# Sequence edits in a nanobody against a Bacteroidota DUF3343 protein

The target was a DUF3343 domain-containing protein from Bacteroidota.

Target sequence: MEERRVFLFRNIHNVIQGEKAILEKGYWYQIIPVPSNISSECGMCIHIKENDYKFVKHLLETKGIAHSIEII

Starting nanobody (VHH), numbered sequentially along the chain: EVQLVESGGGLVQPGGSLRLSCAASGGTISTSWVGWFRQAPGKEREFVAAISSSIGSTAYADSVKGRFTISADNSKNTAYLQMNSLKPEDTAVYYCAKRSSGGFDDWGQGTLVTVSS

Folding the sequences together gives this model.
Amino acid sequence: MEERRVFLFRNIHNVIQGEKAILEKGYWYQIIPVPSNISSECGMCIHIKENDYKFVKHLLETKGIAHSIEII
Amino acid sequence: EVQLVESGGGLVQPGGSLRLSCAASGGTISTSWVGWFRQAPGKEREFVAAISSSIGSTAYADSVKGRFTISADNSKNTAYLQMNSLKPEDTAVYYCAKRSSGGFDDWGQGTLVTVSS
């Protein structure tokens, strides 16, 4: 089973901010429900390709968008 | 299945303006991101601009911010790209695309924009 790199956010507003930033830089992404075995304040997360996640992490840090990273 | 048809491309001088249209049928554009990508000869297709009416958000590539404006008329199921202050490097085939769950999967045929004196 392939593992998926996801970004977790505190609320839906942060998800929207993250999505916009990611889209503007041309990265592939998918918004998916957070799995029930992961504690999260927001029920949605952003799935990023494994080769891209470090660049996306830097992007979100630069934009000041609070996040955490999980492998699911 | 949604069908997307672009129009409005053409030849324009540097500094000029064009408005592209993306008319959709077989599905609505108001529930997801719809936008524009472009591909110049010998280059990879790149993101230009997108709009989501459902979340009230727009997105722009850095190279077009301040010059291009995306909008939508949901009653006509149509998205528009207003391109101002055009440069030779904006020359490309412009594709309309609609996002599905896995990415931008619905694409139009493209419309050619040539910016040249």

All structures, and the effect of every edit, were inferred from computational predictions rather than measured.

## 1. S52R + R99H + S101G

The combination S52R + R99H + S101G was predicted to be advantageous over the starting nanobody, which the model had been unable to place reliably on the target. In CDR2, Arg52 formed a salt bridge with target Glu19. In CDR3, His99 lay against target Tyr29 and hydrogen-bonded to its backbone, while Gly101 made a backbone-to-backbone hydrogen bond with target Ile31. Glycine's flexibility may have helped the loop approach that strand, although the gain could not be assigned to any one edit. This design became the parent.

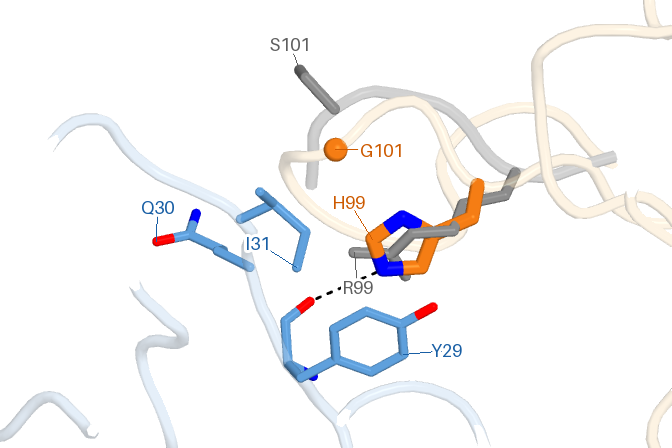
R99H + S101G near target Tyr29, Gln30 and Ile31, with old side chains in gray, new ones in orange and target residues in blue. Here and below, any dashes link polar atoms that lie close in one sampled model; the text goes by what most predictions agree on, which may be fewer bonds.

## 2. G101K

G101K gave a poorer predicted binder than the parent and was not kept. Lys101 only grazed target Gln30 and Ile31, without glycine's backbone bond to Ile31, and the neighbouring binder Gly102 lost its backbone bond to Gln30. A long side chain probably hindered the close approach that these bonds required.

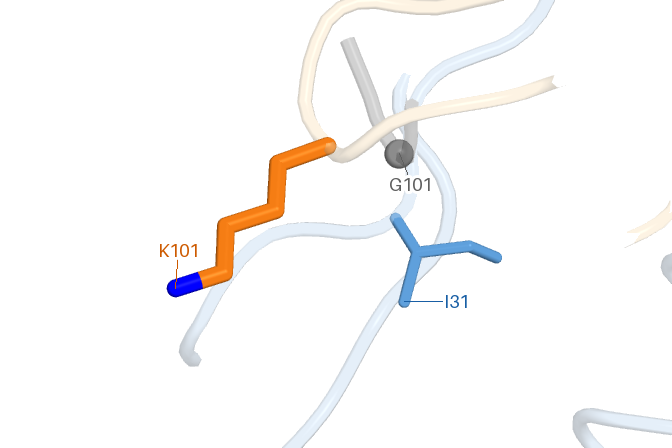
G101K beside target Ile31.

## 3. F104Y

F104Y was predicted to destabilize the complex, so the parent was retained. Phe104 in CDR3 had packed against target Leu23, whereas Tyr104 made only marginal contact with it. Binder Phe47 gained contact with target Gly26, but binder Ile55 lost its packing against target Ile16 and binder Tyr60 its backbone bond to target Glu24. The added hydroxyl may have suited this hydrophobic contact poorly and shifted the nanobody.

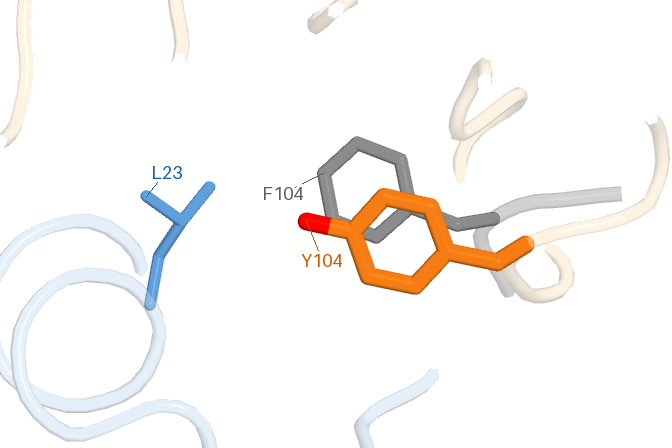
F104Y beside target Leu23.

## 4. A50L

With A50L, the nanobody was expected to be a much weaker binder, and the edit was dropped. Ala50 in CDR2 had lightly touched target Leu23, and the leucine variant could not be placed with confidence. Although two leucines are chemically compatible, there may have been too little room here for a branched side chain.

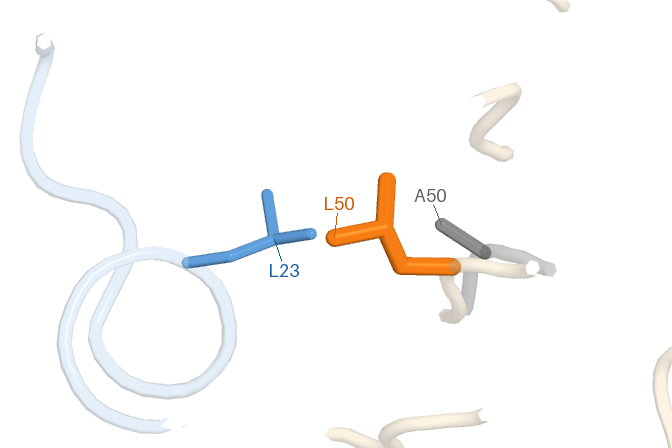
A50L superimposed on the parent's pose, with target Leu23.

## 5. S57G

S57G was predicted to be tolerated, with no clear gain or loss, and the parent stayed unchanged. Ser57 in CDR2 had only brushed target Lys20, and Gly57 made no consistent contact with the target. The serine side chain therefore appeared to contribute little.

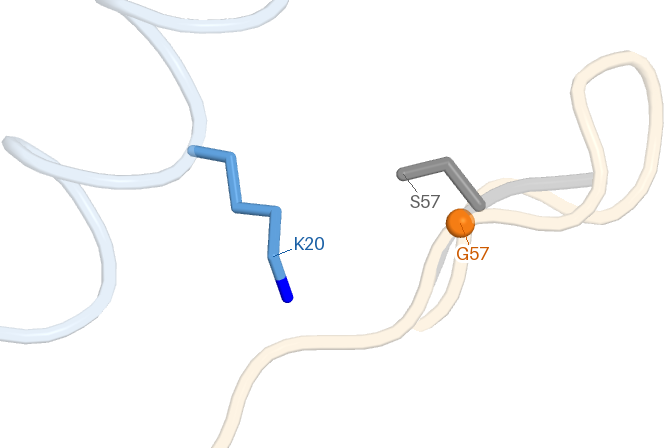
S57G beside target Lys20.

## 6. G101Q

G101Q made the nanobody less likely to bind, by the model, and was discarded. The parent's Gly101 had bonded to the backbone of target Ile31, but the variant had no reliable binding arrangement. Because neutral glutamine was unfavorable as lysine had been, added bulk or lost flexibility seemed a likelier cause than positive charge.

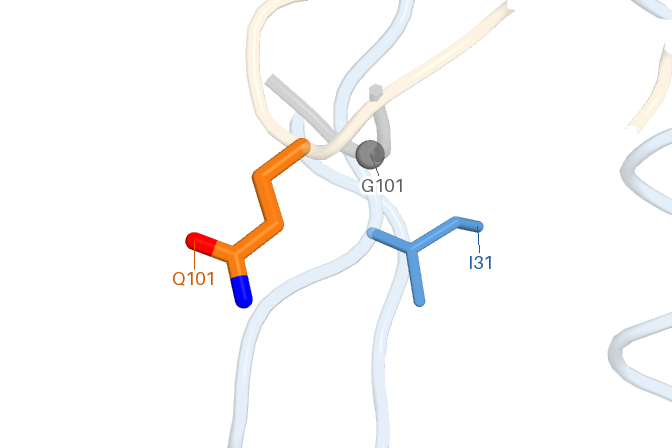
G101Q beside target Ile31.

## 7. W33V + T58Q + F104Y

Together, W33V + T58Q + F104Y were predicted to be severely damaging, and none was kept. In the parent, Trp33 in CDR1 hydrogen-bonded to target Glu19 and packed against Glu19 and Leu23. The backbone of Thr58 in CDR2 bonded to target Lys20, and binder Phe104 also rested on Leu23. The variant yielded no dependable complex. Valine has neither tryptophan's broad ring nor its side-chain hydrogen-bond donor, which could explain why the loss exceeded that of F104Y alone, but W33V and T58Q were not separated.

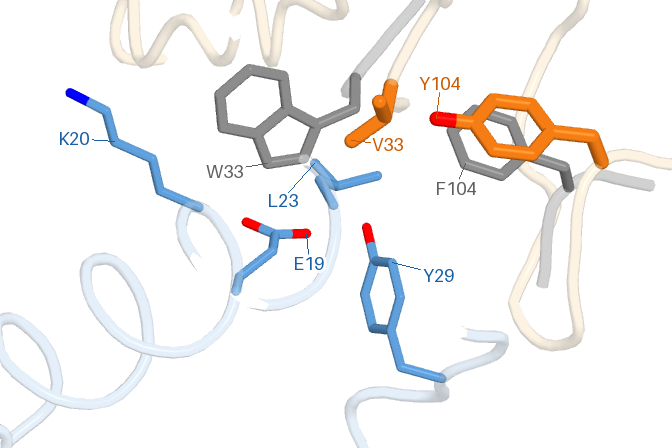
W33V + F104Y with target Glu19, Lys20, Leu23 and Tyr29.

## 8. S57N + G101D + G102R

The design carrying S57N + G101D + G102R was a far poorer predicted binder and did not replace the parent. Its position on the target was uncertain. Binder Ser57 had made only slight contact with target Lys20, whereas the backbones of Gly101 and Gly102 had bonded to target Ile31 and Gln30, respectively. Replacing both glycines with charged residues plausibly disrupted the fit of CDR3 along the strand, though the individual effects were unresolved.

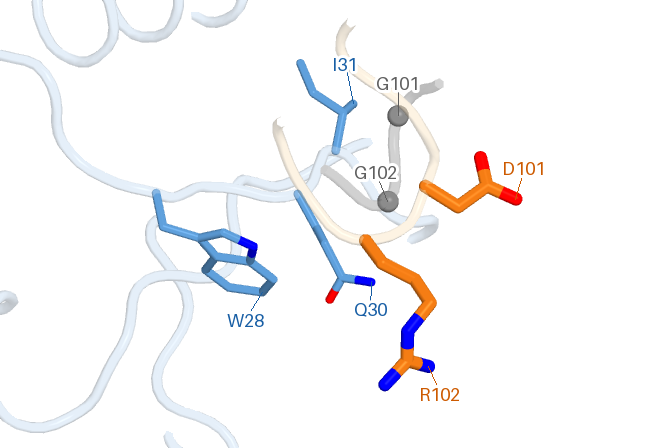
G101D + G102R with target Trp28, Gln30 and Ile31.

## 9. S57A + A59P + F104L

S57A + A59P + F104L was predicted to destabilize the complex greatly and was set aside. In the parent, Ser57 grazed target Lys20, Ala59 in CDR2 sat against target Glu24, and Phe104 met target Leu23. No trustworthy arrangement emerged for the variant. Proline restricts the backbone and removes an amide hydrogen, while leucine lacks phenylalanine's flat packing surface. Either could have disturbed contact with the target helix, but no edit was tested alone.

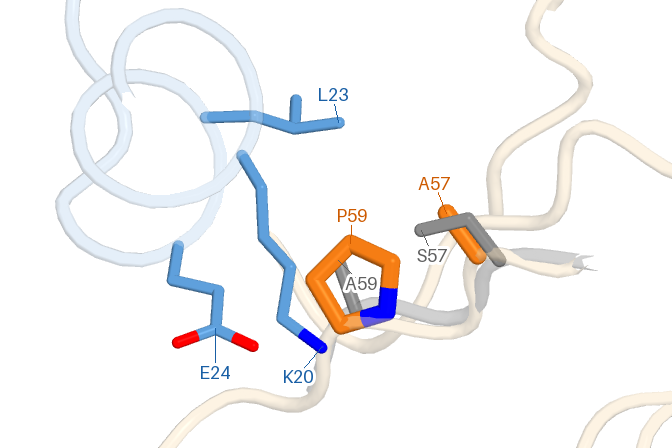
S57A + A59P superimposed on the parent's pose, with target Lys20, Leu23 and Glu24.

## 10. G101N

A weaker binder was expected from G101N, and glycine was retained. Asn101 made only faint contact with target Gln30, and the backbone bond to target Ile31 passed to binder Gly102, which lost its bond to Gln30. Binder Phe104 gained packing against target Tyr29, but His99 no longer bonded to that residue's backbone. The new contacts apparently did not make up for the old ones, making asparagine the third single replacement to fare worse than glycine here.

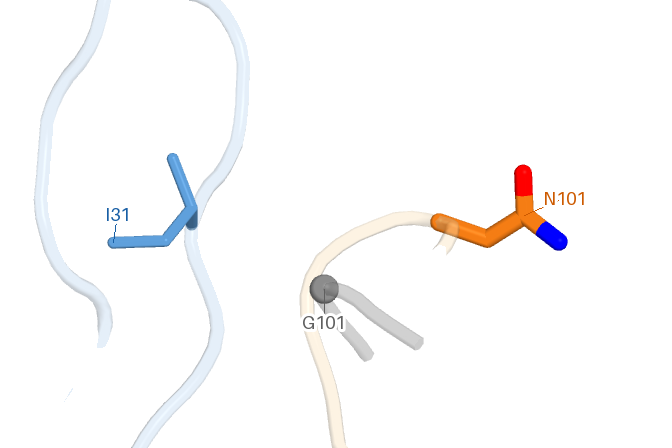
G101N beside target Ile31.

## 11. S57L

S57L produced a better predicted binder and was carried forward in the new parent. The slight contact of Ser57 with target Lys20 gave way to a slight contact of Leu57 with target Ile16. A nonpolar side chain reaching toward isoleucine is chemically reasonable, and would fit the lack of benefit from glycine at this position. So marginal a contact did not fully explain the gain, however.

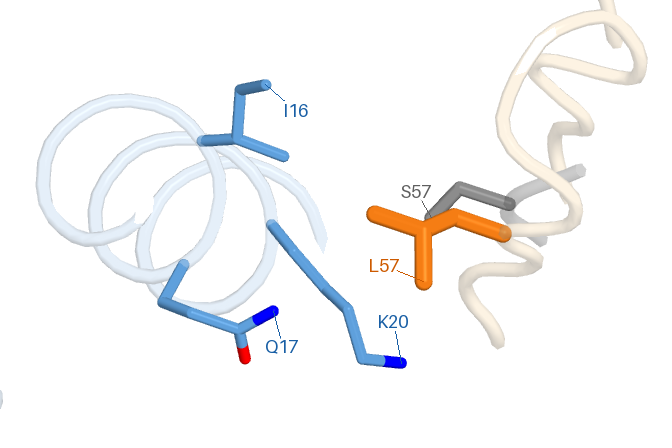
S57L with target Ile16, Gln17 and Lys20.

## 12. A50P

A50P was predicted to be highly damaging and was rejected. Ala50 had been just within reach of target Leu23, and with proline the model found no convincing placement. Proline may have distorted the strand leading into the CDR2 loop. Taken with A50L, this suggested that the position needed both a small side chain and an ordinary backbone.

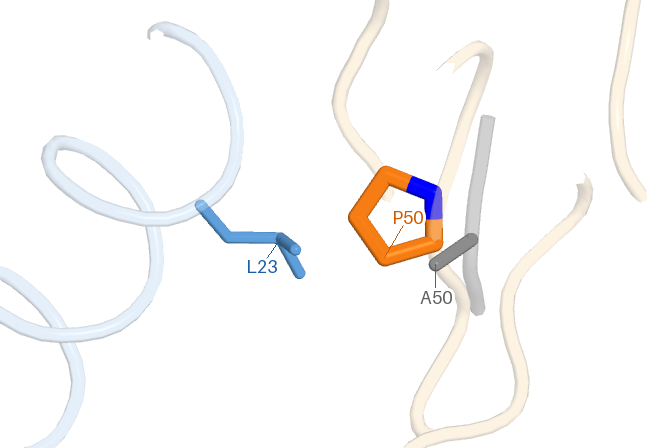
A50P superimposed on the parent's pose, with target Leu23.

## 13. T58H

By the model, T58H left the nanobody about as likely to bind as the parent, and it was not adopted. His58 made the same hydrogen bond to target Lys20 as Thr58 had. That bond came from the binder's backbone, which probably explained why a quite different side chain was accepted.

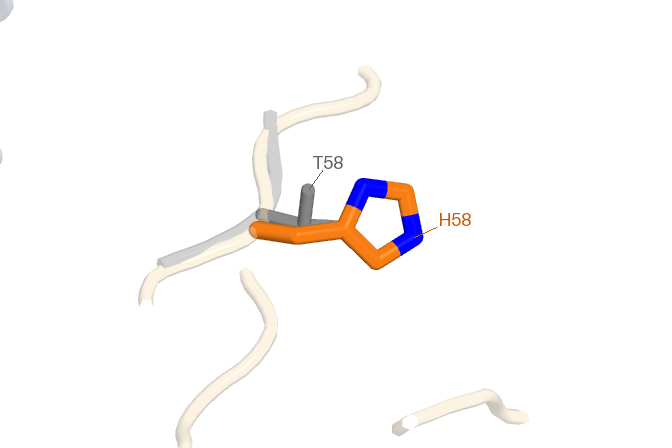
T58H, with no target residue close enough to be drawn.

## 14. I55V + G103N + F104S

The edits I55V + G103N + F104S were expected to give a much weaker binder, and the parent stood. Ile55 in CDR2 had packed against target Ile16, while in CDR3 Gly103 had skimmed target Tyr29 and Phe104 had contacted target Leu23. The variant's binding mode could not be established. Shortening isoleucine and exchanging phenylalanine for a small polar residue both removed hydrophobic surface, and asparagine may have constrained the loop, but their shares of the loss were unknown.

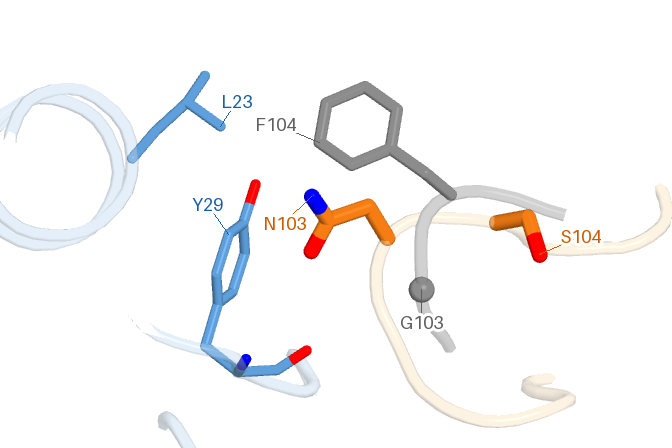
G103N + F104S with target Leu23 and Tyr29.

## 15. G103T

G103T was predicted to stabilize the complex, and this design became the parent. Where Gly103 had scarcely met target Tyr29, Thr103 hydrogen-bonded to its backbone and packed against target Gln30. Threonine carries both a hydroxyl and a methyl group, which likely suited this dual role.

The surrounding contacts also rearranged. Binder His99 now bonded to the side chain of target Tyr29 instead of its backbone. The backbone bond to target Ile31 moved from binder Gly101 to Gly102, and the Gly101 backbone bonded to target Gln30. Binder Arg52 lost its salt bridge with target Glu19, suggesting that this pairing was dispensable in the new arrangement.

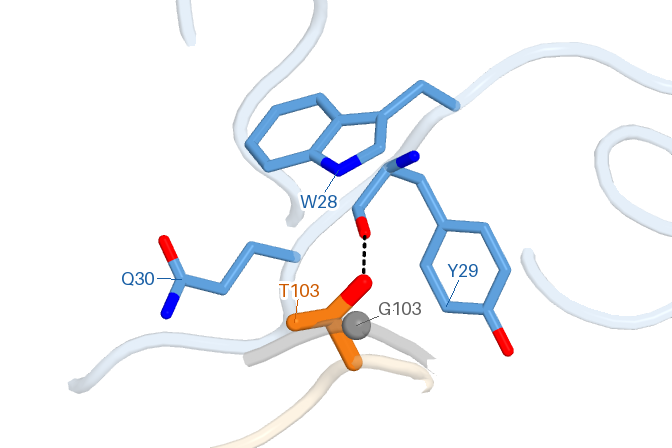
G103T with target Trp28, Tyr29 and Gln30.

## 16. G102A

The G102A design was a poorer predicted binder and was not carried forward. Ala102 preserved the backbone bond with target Ile31, and binder Phe104 gained contact with target Tyr29. On either side of the edit, however, Gly101 lost its bond to target Gln30 and Thr103 its bond to the Tyr29 backbone. Even a methyl group appeared sufficient to alter the loop's alignment.

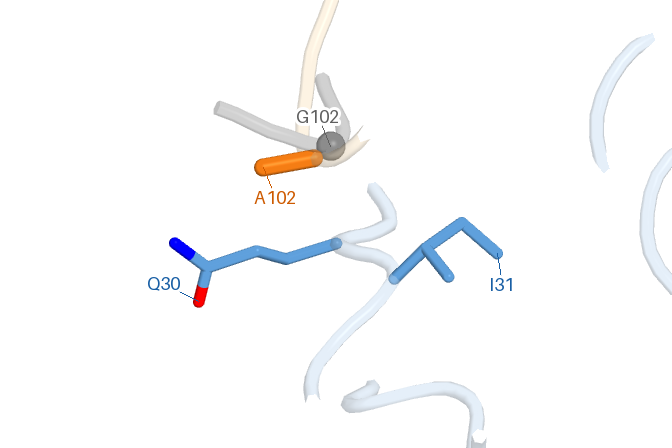
G102A with target Gln30 and Ile31.

## 17. A59M

A59M made binding far less likely, by the model, and alanine was kept. Ala59 had nestled against target Leu23 and Glu24, whereas the methionine variant had no well-defined position on the target. Alanine probably filled the available space, so that a longer side chain would have held CDR2 away from the helix.

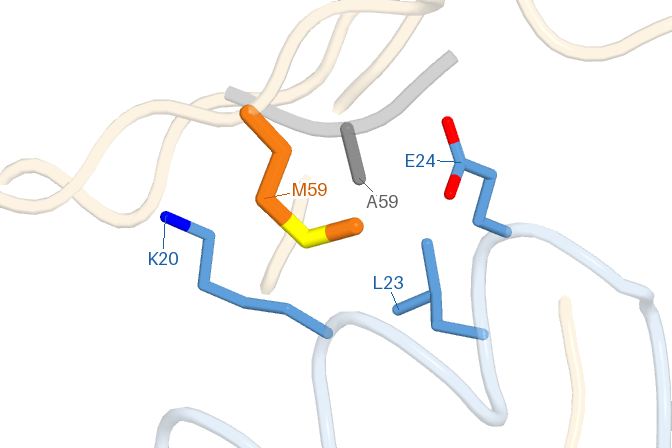
A59M with target Lys20, Leu23 and Glu24.

## Final design and predicted requirements

Design 15 was the best overall, carrying S52R + S57L + R99H + S101G + G103T. It was a far better predicted binder than the starting nanobody, and its interface was modelled with confidence.

Final sequence: EVQLVESGGGLVQPGGSLRLSCAASGGTISTSWVGWFRQAPGKEREFVAAIRSSIGLTAYADSVKGRFTISADNSKNTAYLQMNSLKPEDTAVYYCAKHSGGTFDDWGQGTLVTVSS

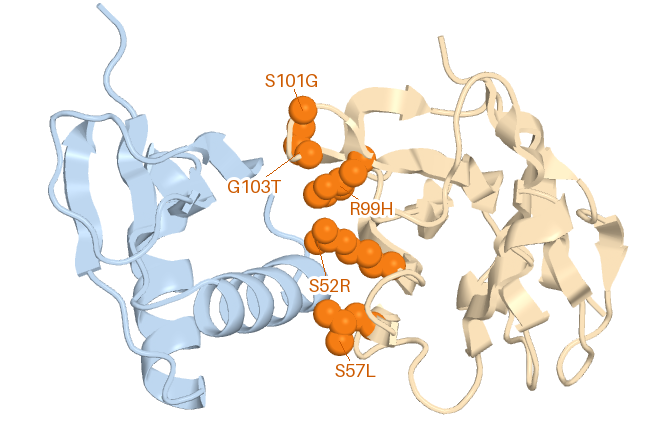
The whole final complex, with the target in pale blue, the binder in pale orange and side chains that differ from the start as orange spheres.

The predictions favored a binder that engaged both a target helix and the nearby loop and strand. On the helix, target Leu23 was surrounded by the binder's aromatic Trp33, Phe47 and Phe104 and its small Ala59. Polar contacts bordered this cluster: Trp33 bonded to target Glu19, and the backbones of binder Thr58 and Tyr60 to target Lys20 and Glu24. The framework residues Asp62 and Lys65 formed salt bridges with target Lys25 and Glu24, respectively, although no framework position was tested by an edit.

Along target Tyr29 to Ile31, the predictions favored a closely fitting CDR3, with histidine at 99 against the tyrosine, glycines at 101 and 102 for backbone hydrogen bonds, and threonine at 103 for both bonding and packing. CDR2 offered some latitude: leucine was preferred at 57, and either threonine or histidine served at 58.

The edits to avoid, according to the predictions, were larger residues in place of the binder's Gly101 or Gly102, leucine or proline at 50, methionine at 59 and tyrosine at 104. Smaller residues at 33 or 104 and proline at 59 also warranted caution, though they appeared only within combinations predicted to be damaging.